Fitting an antibody to an Xcc1710-like domain

A surface that mixes greasy side chains with charged ones poses an awkward chemical problem. Covering the hydrophobic parts releases water and favors association, but covering a charge is costly unless the binder replaces the water it takes away. This site on the Xcc1710-like domain-containing protein from Piscirickettsia is such a surface, with leucines, methionines and phenylalanines lying among glutamates and lysines.

The target sequence is: MQFSRDIIEQKFFIRSFENNTFKINDQSYETSLLVSHDSLTPWQKTQLSELTEEDFKTLSALEVEVILLGTGAKQHFLPFHQQKILLMKGIGIEAMSTHAACKTYNILVAEGRKVAALLLMQ

The binder is an antibody Fv, and it starts as: VH: QVQLQESGPGLVKPSQTLSLTCSFSGFSDTYELAIVGWIRQPSGKGLEWLAHIYWDDNTNYNPSLKSRLTISKDTSKNQVSLKITSVTAADTAVYFCARITKPFFTFRSWGQGTLVTVSS VL: DIQMTQSTSSLSASVGDRVTITCRASQSIIFGLNWYQQKPGKAVKLLIYWAFILQSGVPSRFSGSGSGTDYTLTISSLQQEDFATYFCQQNRRVPLTFGQGTKLEIK

The predicted pose of the binder on its target:
Amino acid sequence: MQFSRDIIEQKFFIRSFENNTFKINDQSYETSLLVSHDSLTPWQKTQLSELTEEDFKTLSALEVEVILLGTGAKQHFLPFHQQKILLMKGIGIEAMSTHAACKTYNILVAEGRKVAALLLMQ
Amino acid sequence: QVQLQESGPGLVKPSQTLSLTCSFSGFSDTYELAIVGWIRQPSGKGLEWLAHIYWDDNTNYNPSLKSRLTISKDTSKNQVSLKITSVTAADTAVYFCARITKPFFTFRSWGQGTLVTVSS
Amino acid sequence: DIQMTQSTSSLSASVGDRVTITCRASQSIIFGLNWYQQKPGKAVKLLIYWAFILQSGVPSRFSGSGSGTDYTLTISSLQQEDFATYFCQQNRRVPLTFGQGTKLEIK
């Protein structure tokens, strides 16, 4: 699937997600990713069930209003107790398919919102 | 689990003030950031958003009704209240409270609704 | 204000049918659309938010799609419990506004 090309620059936009490959700006990635407009970090886990309390603590340190959680090819649901540390810091978290997370991320970044996407490759 | 329940007078005379209360439970410390709103539905008609209130007491009101609406909360009682002044028959409706979440302003959990009839 | 129009107020269908309910916004809302189900005597239930994200606990036969001003809710194989009234709601501008509803009735 192809997403909008970024205008100029410096922001990370997800150009496509096809065949388990993210194209972000001019580069391809075949791993799970944590991405924001100014940061792109490989993520070592591929499944929602592998995420631990320590992962959510790491996510809670992000300076964003919402984290989009791409859970793979199908939407999986995040138990409420795992969301708690994020909500206490005023960070929303929304689980959806990884494809939907890519689309939503691009829209929110283009609108100037502070968003991160944790894109699980499953 | 979040549960919300409306309570209200059932019957109110024209020109009086309608007072509604939303009691909620199942809040954890995360719901200190919750947004609670009021929606109404006149008989045979659609849903109309009235107002919502944030955890920090910021509010938004439907502009068409803003002069008659007051929303407030009491966190010690886990309650949100709505007052509608100068009611008329047009205010007859089922009134719902609901939990709203950002960033998508989604009405995630709704009460069962309470009917309010404005009649002489 | 953004007006939400559900052009069909009532729709008849049979169990097992694929059903599509439409919603149009008076201006582009860029996926800022939620879908709700209402049954008499029951709390209103969120089905879909942000045009296509399925709410937790909602069966996968429900899906949403659309962009810009035109959005749809689809039920891929209608079940007996799906007979209800369906509302769309936009979240891009205050006042938050709803469509007038589409009542799905047994044929």

HC and LC mark the antibody's heavy and light chains, and numbering runs sequentially along each chain. All structures and binding effects here are computed predictions, and none is an experimental measurement. Each design is compared with the parent sequence, meaning the best one so far.

The first substitution is HC L33N, in CDR-H1. The starting antibody has no reliable placement on the target, so the leucine's contacts are unknown. My read is a probable gain in predicted affinity, and this becomes the parent sequence. The asparagine just grazes target Leu87, Gly90, Ile91 and Gly92. A small polar side chain may suit this glycine-rich stretch, where backbone is easy to reach.

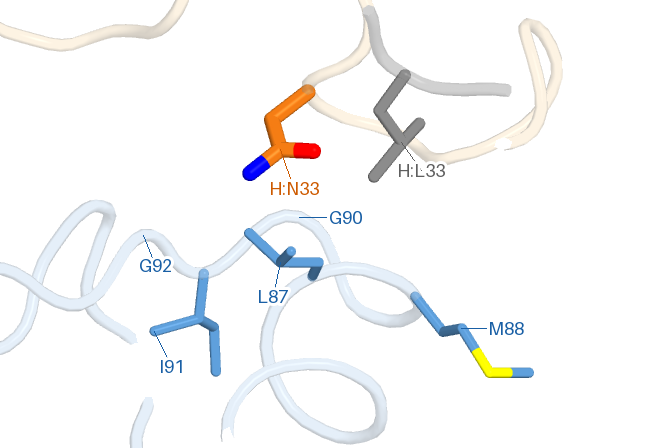
HC L33N beside target Leu87, Met88, Gly90, Ile91 and Gly92, with the old side chain gray, the new one orange and target residues blue. Only one of the repeated predictions is pictured each time, with dashes for its possible hydrogen bonds; the text follows the consensus of the predictions, so the two can differ.

LC L54R changes a CDR-L2 leucine that rests against target Phe77 and makes a backbone hydrogen bond to target Gln75. The antibody carrying it is predicted to bind far worse than the parent sequence, so leucine stays. The complex has no dependable arrangement to inspect, but a long, charged side chain may fit poorly beside that aromatic ring.

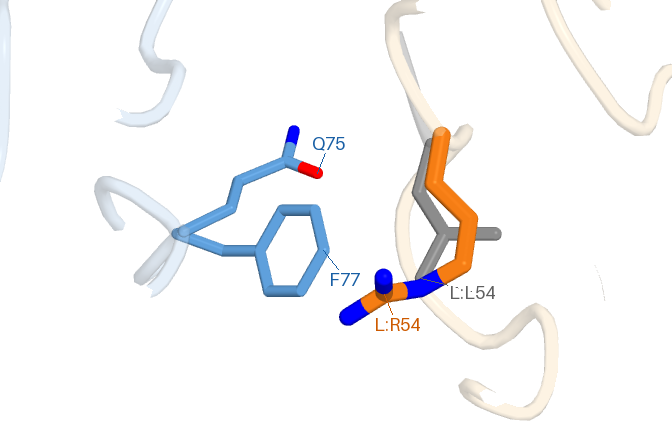
LC L54R with target Gln75 and Phe77.

HC P103L + HC F107I alters CDR-H3, where the proline sits against target Val66 and the phenylalanine has no consistent target contact. The way I see it, the pair is a loss for modelled binding, and it is dropped. The antibody can no longer be placed with confidence. Either substitution could disturb the loop's shape, and this design cannot separate them.

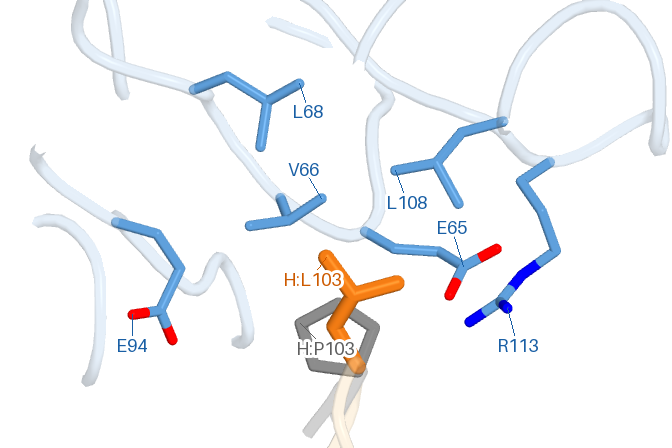
HC P103L with target residues including Val66, Leu68 and Leu108.

HC P103Y changes only the proline that meets target Val66. It may leave the antibody far less potent at binding, by the prediction, and proline is retained. No trustworthy binding geometry emerges. Proline is compact and restricts the backbone, so tyrosine could both crowd the site and loosen the loop.

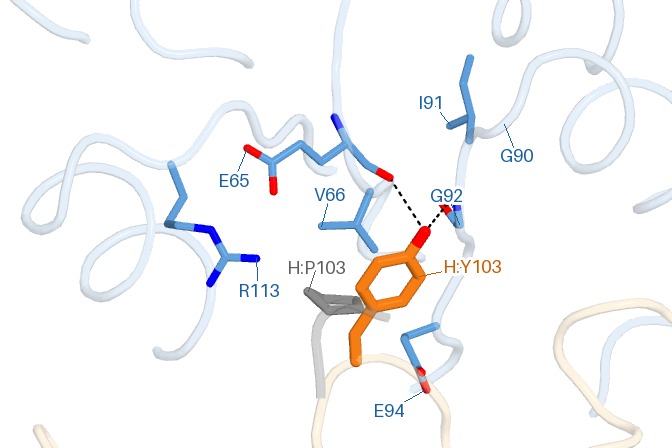
HC P103Y with target residues including Glu65, Val66 and Arg113.

In HC T101A + LC I53H, the CDR-H3 threonine only brushes target Glu94, while the CDR-L2 isoleucine lies against target Met96. I read this as a probable large loss in computed affinity, and neither is kept. The new contacts cannot be assigned. Giving methionine a more polar neighbor is a plausible cost, though the threonine may matter too.

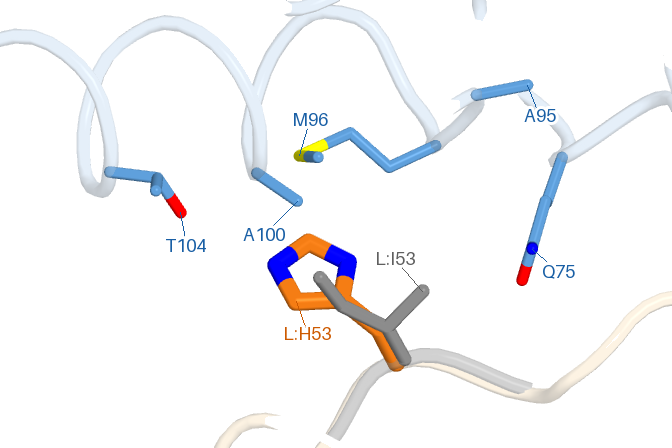
LC I53H, laid onto the earlier design's pose, near target Gln75, Met96 and Ala100.

HC E32K + LC F31I changes the first CDR of each chain. The glutamate touches target Gly90, and the phenylalanine touches target Ile107. This design outperforms the parent sequence in predicted binding, and both substitutions carry forward. The lysine has no lasting contact, while the isoleucine still meets Ile107. Elsewhere, HC Phe104 trades target Glu94 for Leu108, and LC Trp50 picks up target Leu68 and Glu94. Better matching of hydrophobic surfaces may explain the gain, but neither substitution can claim it alone.

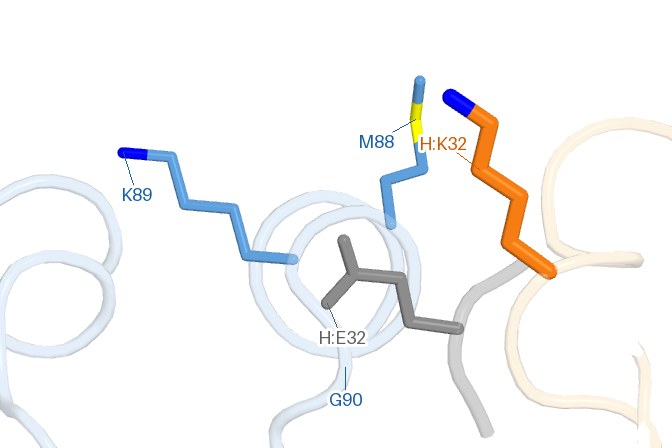
HC E32K with target Met88, Lys89 and Gly90.

HC R108Y replaces a CDR-H3 arginine that forms a salt bridge with target Glu94. To my eye this is a large loss for predicted binding, so arginine stays. The design finds no convincing position on the target. Tyrosine can donate a hydrogen bond but cannot balance the glutamate's charge, which is the likely trouble.

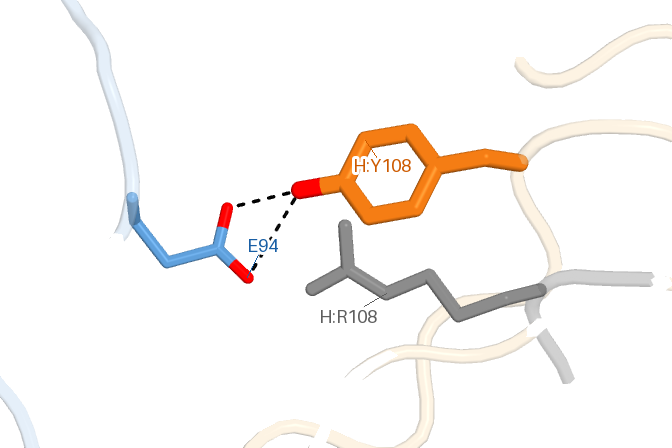
HC R108Y with target Glu94.

LC I53S + LC R92Y changes the isoleucine on target Met96 and a CDR-L3 arginine that forms a salt bridge with target Glu111. The pair is expected to make the antibody a much weaker binder, and it is set aside. Its placement is uncertain. Serine offers little nonpolar surface and tyrosine has no positive charge, so either or both could be responsible.

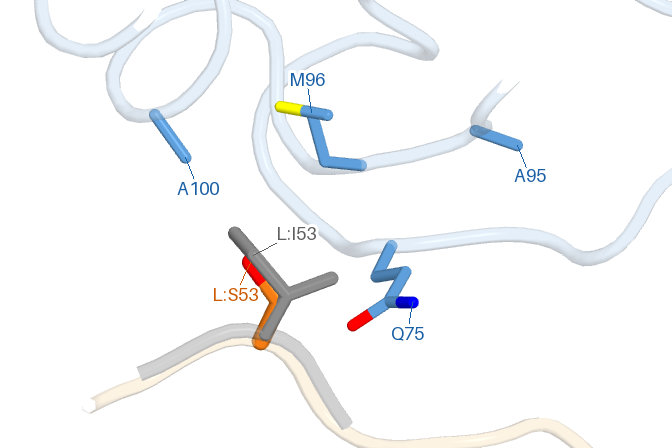
LC I53S, laid onto the earlier design's pose, near target Gln75, Ala95, Met96 and Ala100.

HC P103Y comes up again, now in the parent sequence that includes HC Lys32 and LC Ile31. The proline still contacts target Val66. My reading is a steep drop in predicted affinity, and the parent sequence stands. Once more there is no reliable complex, suggesting that the changes in the other loops do nothing to accommodate a tyrosine here.

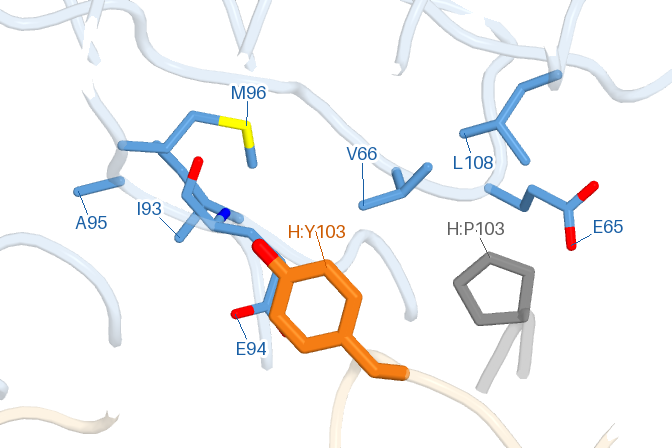
HC P103Y, laid onto the earlier design's pose, near target Val66, Glu94 and Leu108.

HC D29L replaces a CDR-H1 aspartate that has no persistent contact with the target. The antibody carrying it far outperforms the parent sequence in modelled binding and takes its place. The leucine makes no steady contact either, but its neighbors do. HC Lys32 and HC Asn33 gain backbone-to-backbone hydrogen bonds with target Met88 and Leu87, respectively, and HC Val2 settles against target Phe80. The effect looks indirect, perhaps through a loop shape that brings the backbone up to the target helix.

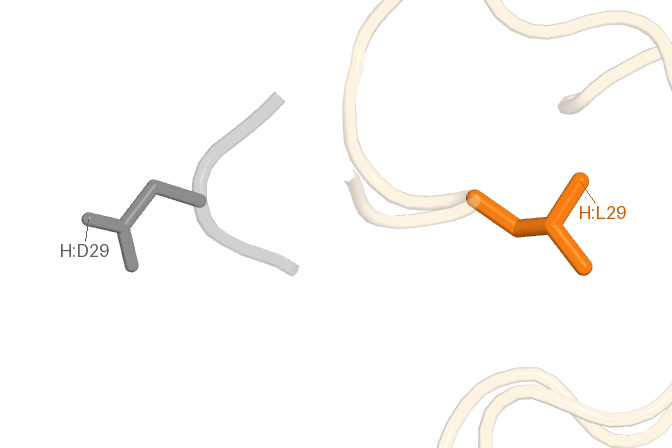
HC D29L, with the old binder laid onto the new pose and no target residue close enough to draw.

LC N91G removes a CDR-L3 side chain that also lacks a regular target contact. As I see it, this is a gain for predicted binding, and glycine is carried forward. The glycine finds no partner itself, but LC Ile30 now reaches target Glu111. Meanwhile, the backbone bond from HC Asn33 to target Leu87 goes, as does the contact of HC Phe104 with target Arg113. Extra room may let the loops settle, though these mixed changes do not clearly explain the gain.

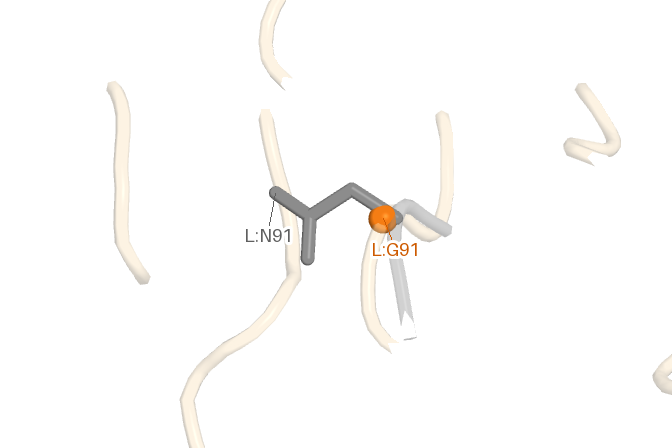
LC N91G, with no target residue near enough to draw.

HC F104Y adds a hydroxyl to the CDR-H3 ring that leans on target Leu108. It should leave the antibody about equally potent in computed binding, so phenylalanine remains. Tyrosine keeps the Leu108 contact and both touches and hydrogen bonds to target Glu111. The new bond may only repay the cost of taking those polar groups out of water.

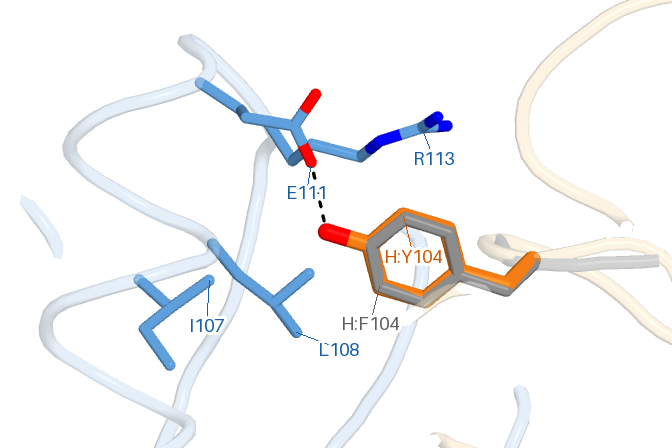
HC F104Y with target Ile107, Leu108, Glu111 and Arg113.

LC L54T + LC S56F changes CDR-L2 residues that both touch target Phe77, with the leucine also bonding through its backbone to target Gln75. My read is probably no real difference in predicted affinity, and the pair is not kept. Threonine preserves the backbone bond but loses Phe77, which the new phenylalanine contacts. HC Lys32 gains packing with target Met88, HC Asn33 regains its bond to target Leu87, and LC Phe52 leaves target Ala100. These changes may cancel, and leucine appears replaceable at LC 54, at least in this pairing.

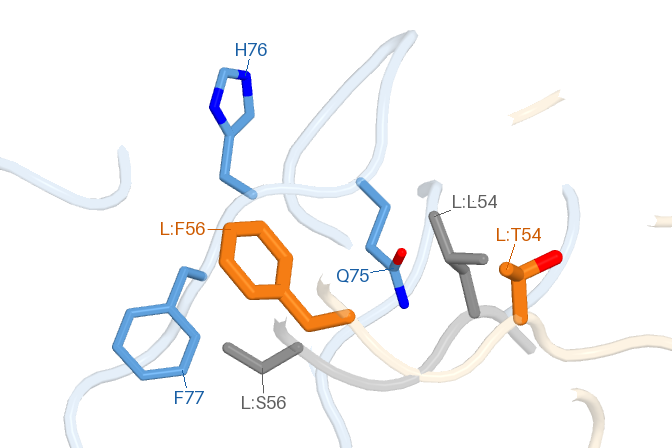
LC L54T + LC S56F with target Gln75, His76 and Phe77.

HC F104W enlarges the ring that sits on target Leu108. This design roughly matches the parent sequence in predicted binding and does not replace it. Tryptophan reaches target Ile107 as well as Leu108. Since all three aromatic residues fare alike, covering Leu108 may be most of the job.

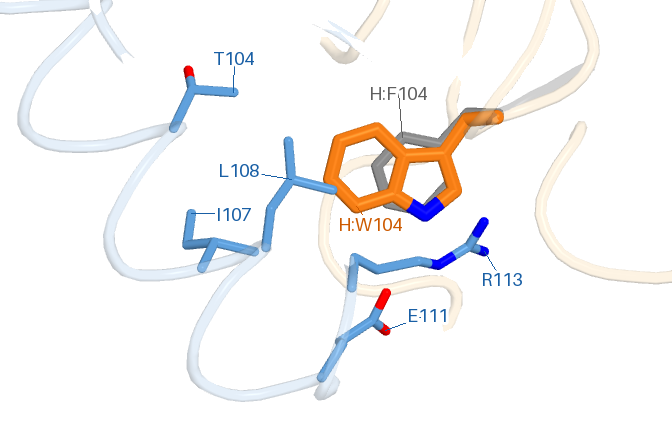
HC F104W with target residues including Thr104, Ile107 and Leu108.

LC S56V changes only the serine beside target Phe77. I see a non-event for modelled binding, and serine stays. Valine touches the same ring, so extra hydrophobic bulk seems to buy little here.

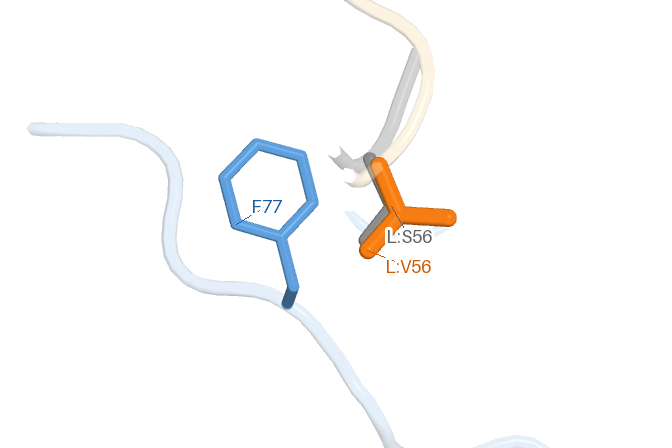
LC S56V with target Phe77.

HC R108D reverses the charge of the residue paired with target Glu94. The prediction is a far less potent binder, and arginine is retained. Aspartate makes no stable target contact. HC Lys32 also loses its backbone bond to target Met88, and HC Arg99 comes away from target Phe80. Repulsion may contribute, but neutral tyrosine fares badly too, which points to the missing salt bridge as the shared cause.

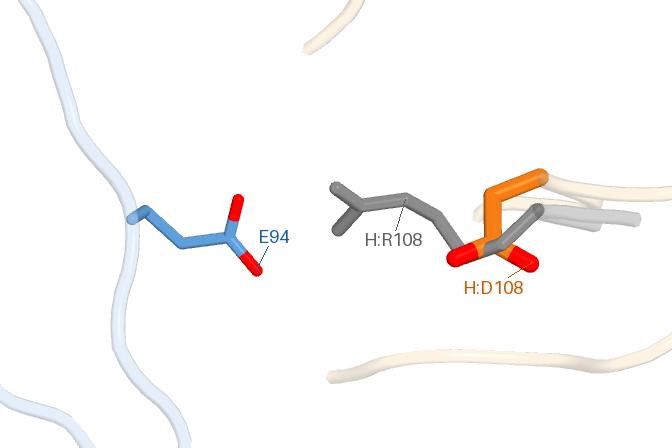
HC R108D with target Glu94.

HC I100L + LC I29V makes conservative changes in CDR-H3 and CDR-L1, where neither isoleucine consistently touches the target. I read predicted affinity as about unchanged, and the parent sequence is kept. The new residues form no steady contacts either. HC Asn33 recovers its backbone bond to target Leu87 while LC Phe52 loses target Ala100, possibly an even trade.

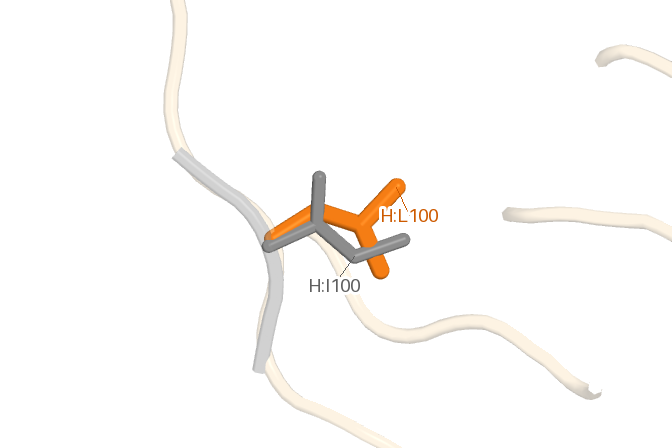
HC I100L, with no target residue close enough to draw.

The best design overall is HC D29L + HC E32K + HC L33N + LC F31I + LC N91G. It is predicted to bind far better than the start, and its interface is modelled with confidence.

Its sequence is: VH: QVQLQESGPGLVKPSQTLSLTCSFSGFSLTYKNAIVGWIRQPSGKGLEWLAHIYWDDNTNYNPSLKSRLTISKDTSKNQVSLKITSVTAADTAVYFCARITKPFFTFRSWGQGTLVTVSS VL: DIQMTQSTSSLSASVGDRVTITCRASQSIIIGLNWYQQKPGKAVKLLIYWAFILQSGVPSRFSGSGSGTDYTLTISSLQQEDFATYFCQQGRRVPLTFGQGTKLEIK

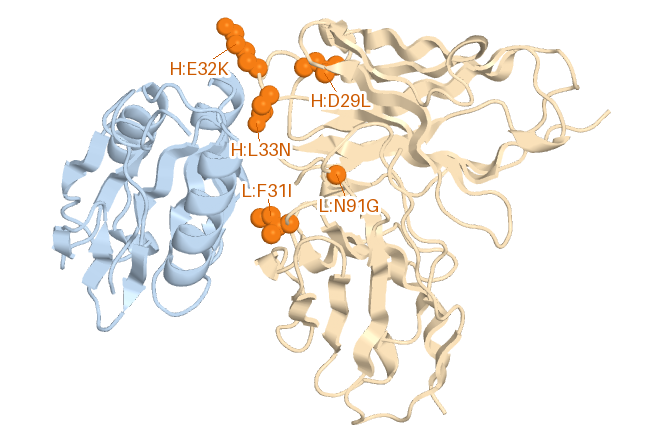
The whole final complex, with the target pale blue, the binder pale orange and side chains that differ from the start as orange spheres.

The predictions favor a binder that answers this target's glutamates with positive charge and covers the hydrophobic surface around them. The clearest case is HC Arg108 opposite target Glu94. LC Arg92 on target Glu111 and LC Ile53 on target Met96 also look worth keeping, although they are changed only in pairs. Compact proline is preferred at HC 103, against target Val66 and Leu108, while phenylalanine, tyrosine or tryptophan serves at HC 104. LC Trp50 and LC Ile31 extend the packing to target Leu68 and Ile107.

In CDR-H1, the favored combination is leucine at 29, lysine at 32 and asparagine at 33. In the best design, HC Lys32 bonds through its backbone to target Leu87 and Met88, while HC Tyr31 lies along the same helix. Residues without steady target contacts deserve attention, as HC Leu29 and LC Gly91 suggest.

The predictions argue against tyrosine or aspartate at HC 108, a bulky ring at HC 103 and arginine at LC 54. Larger side chains at HC 104 or LC 56 are tolerated, but bring no expected gain in binding.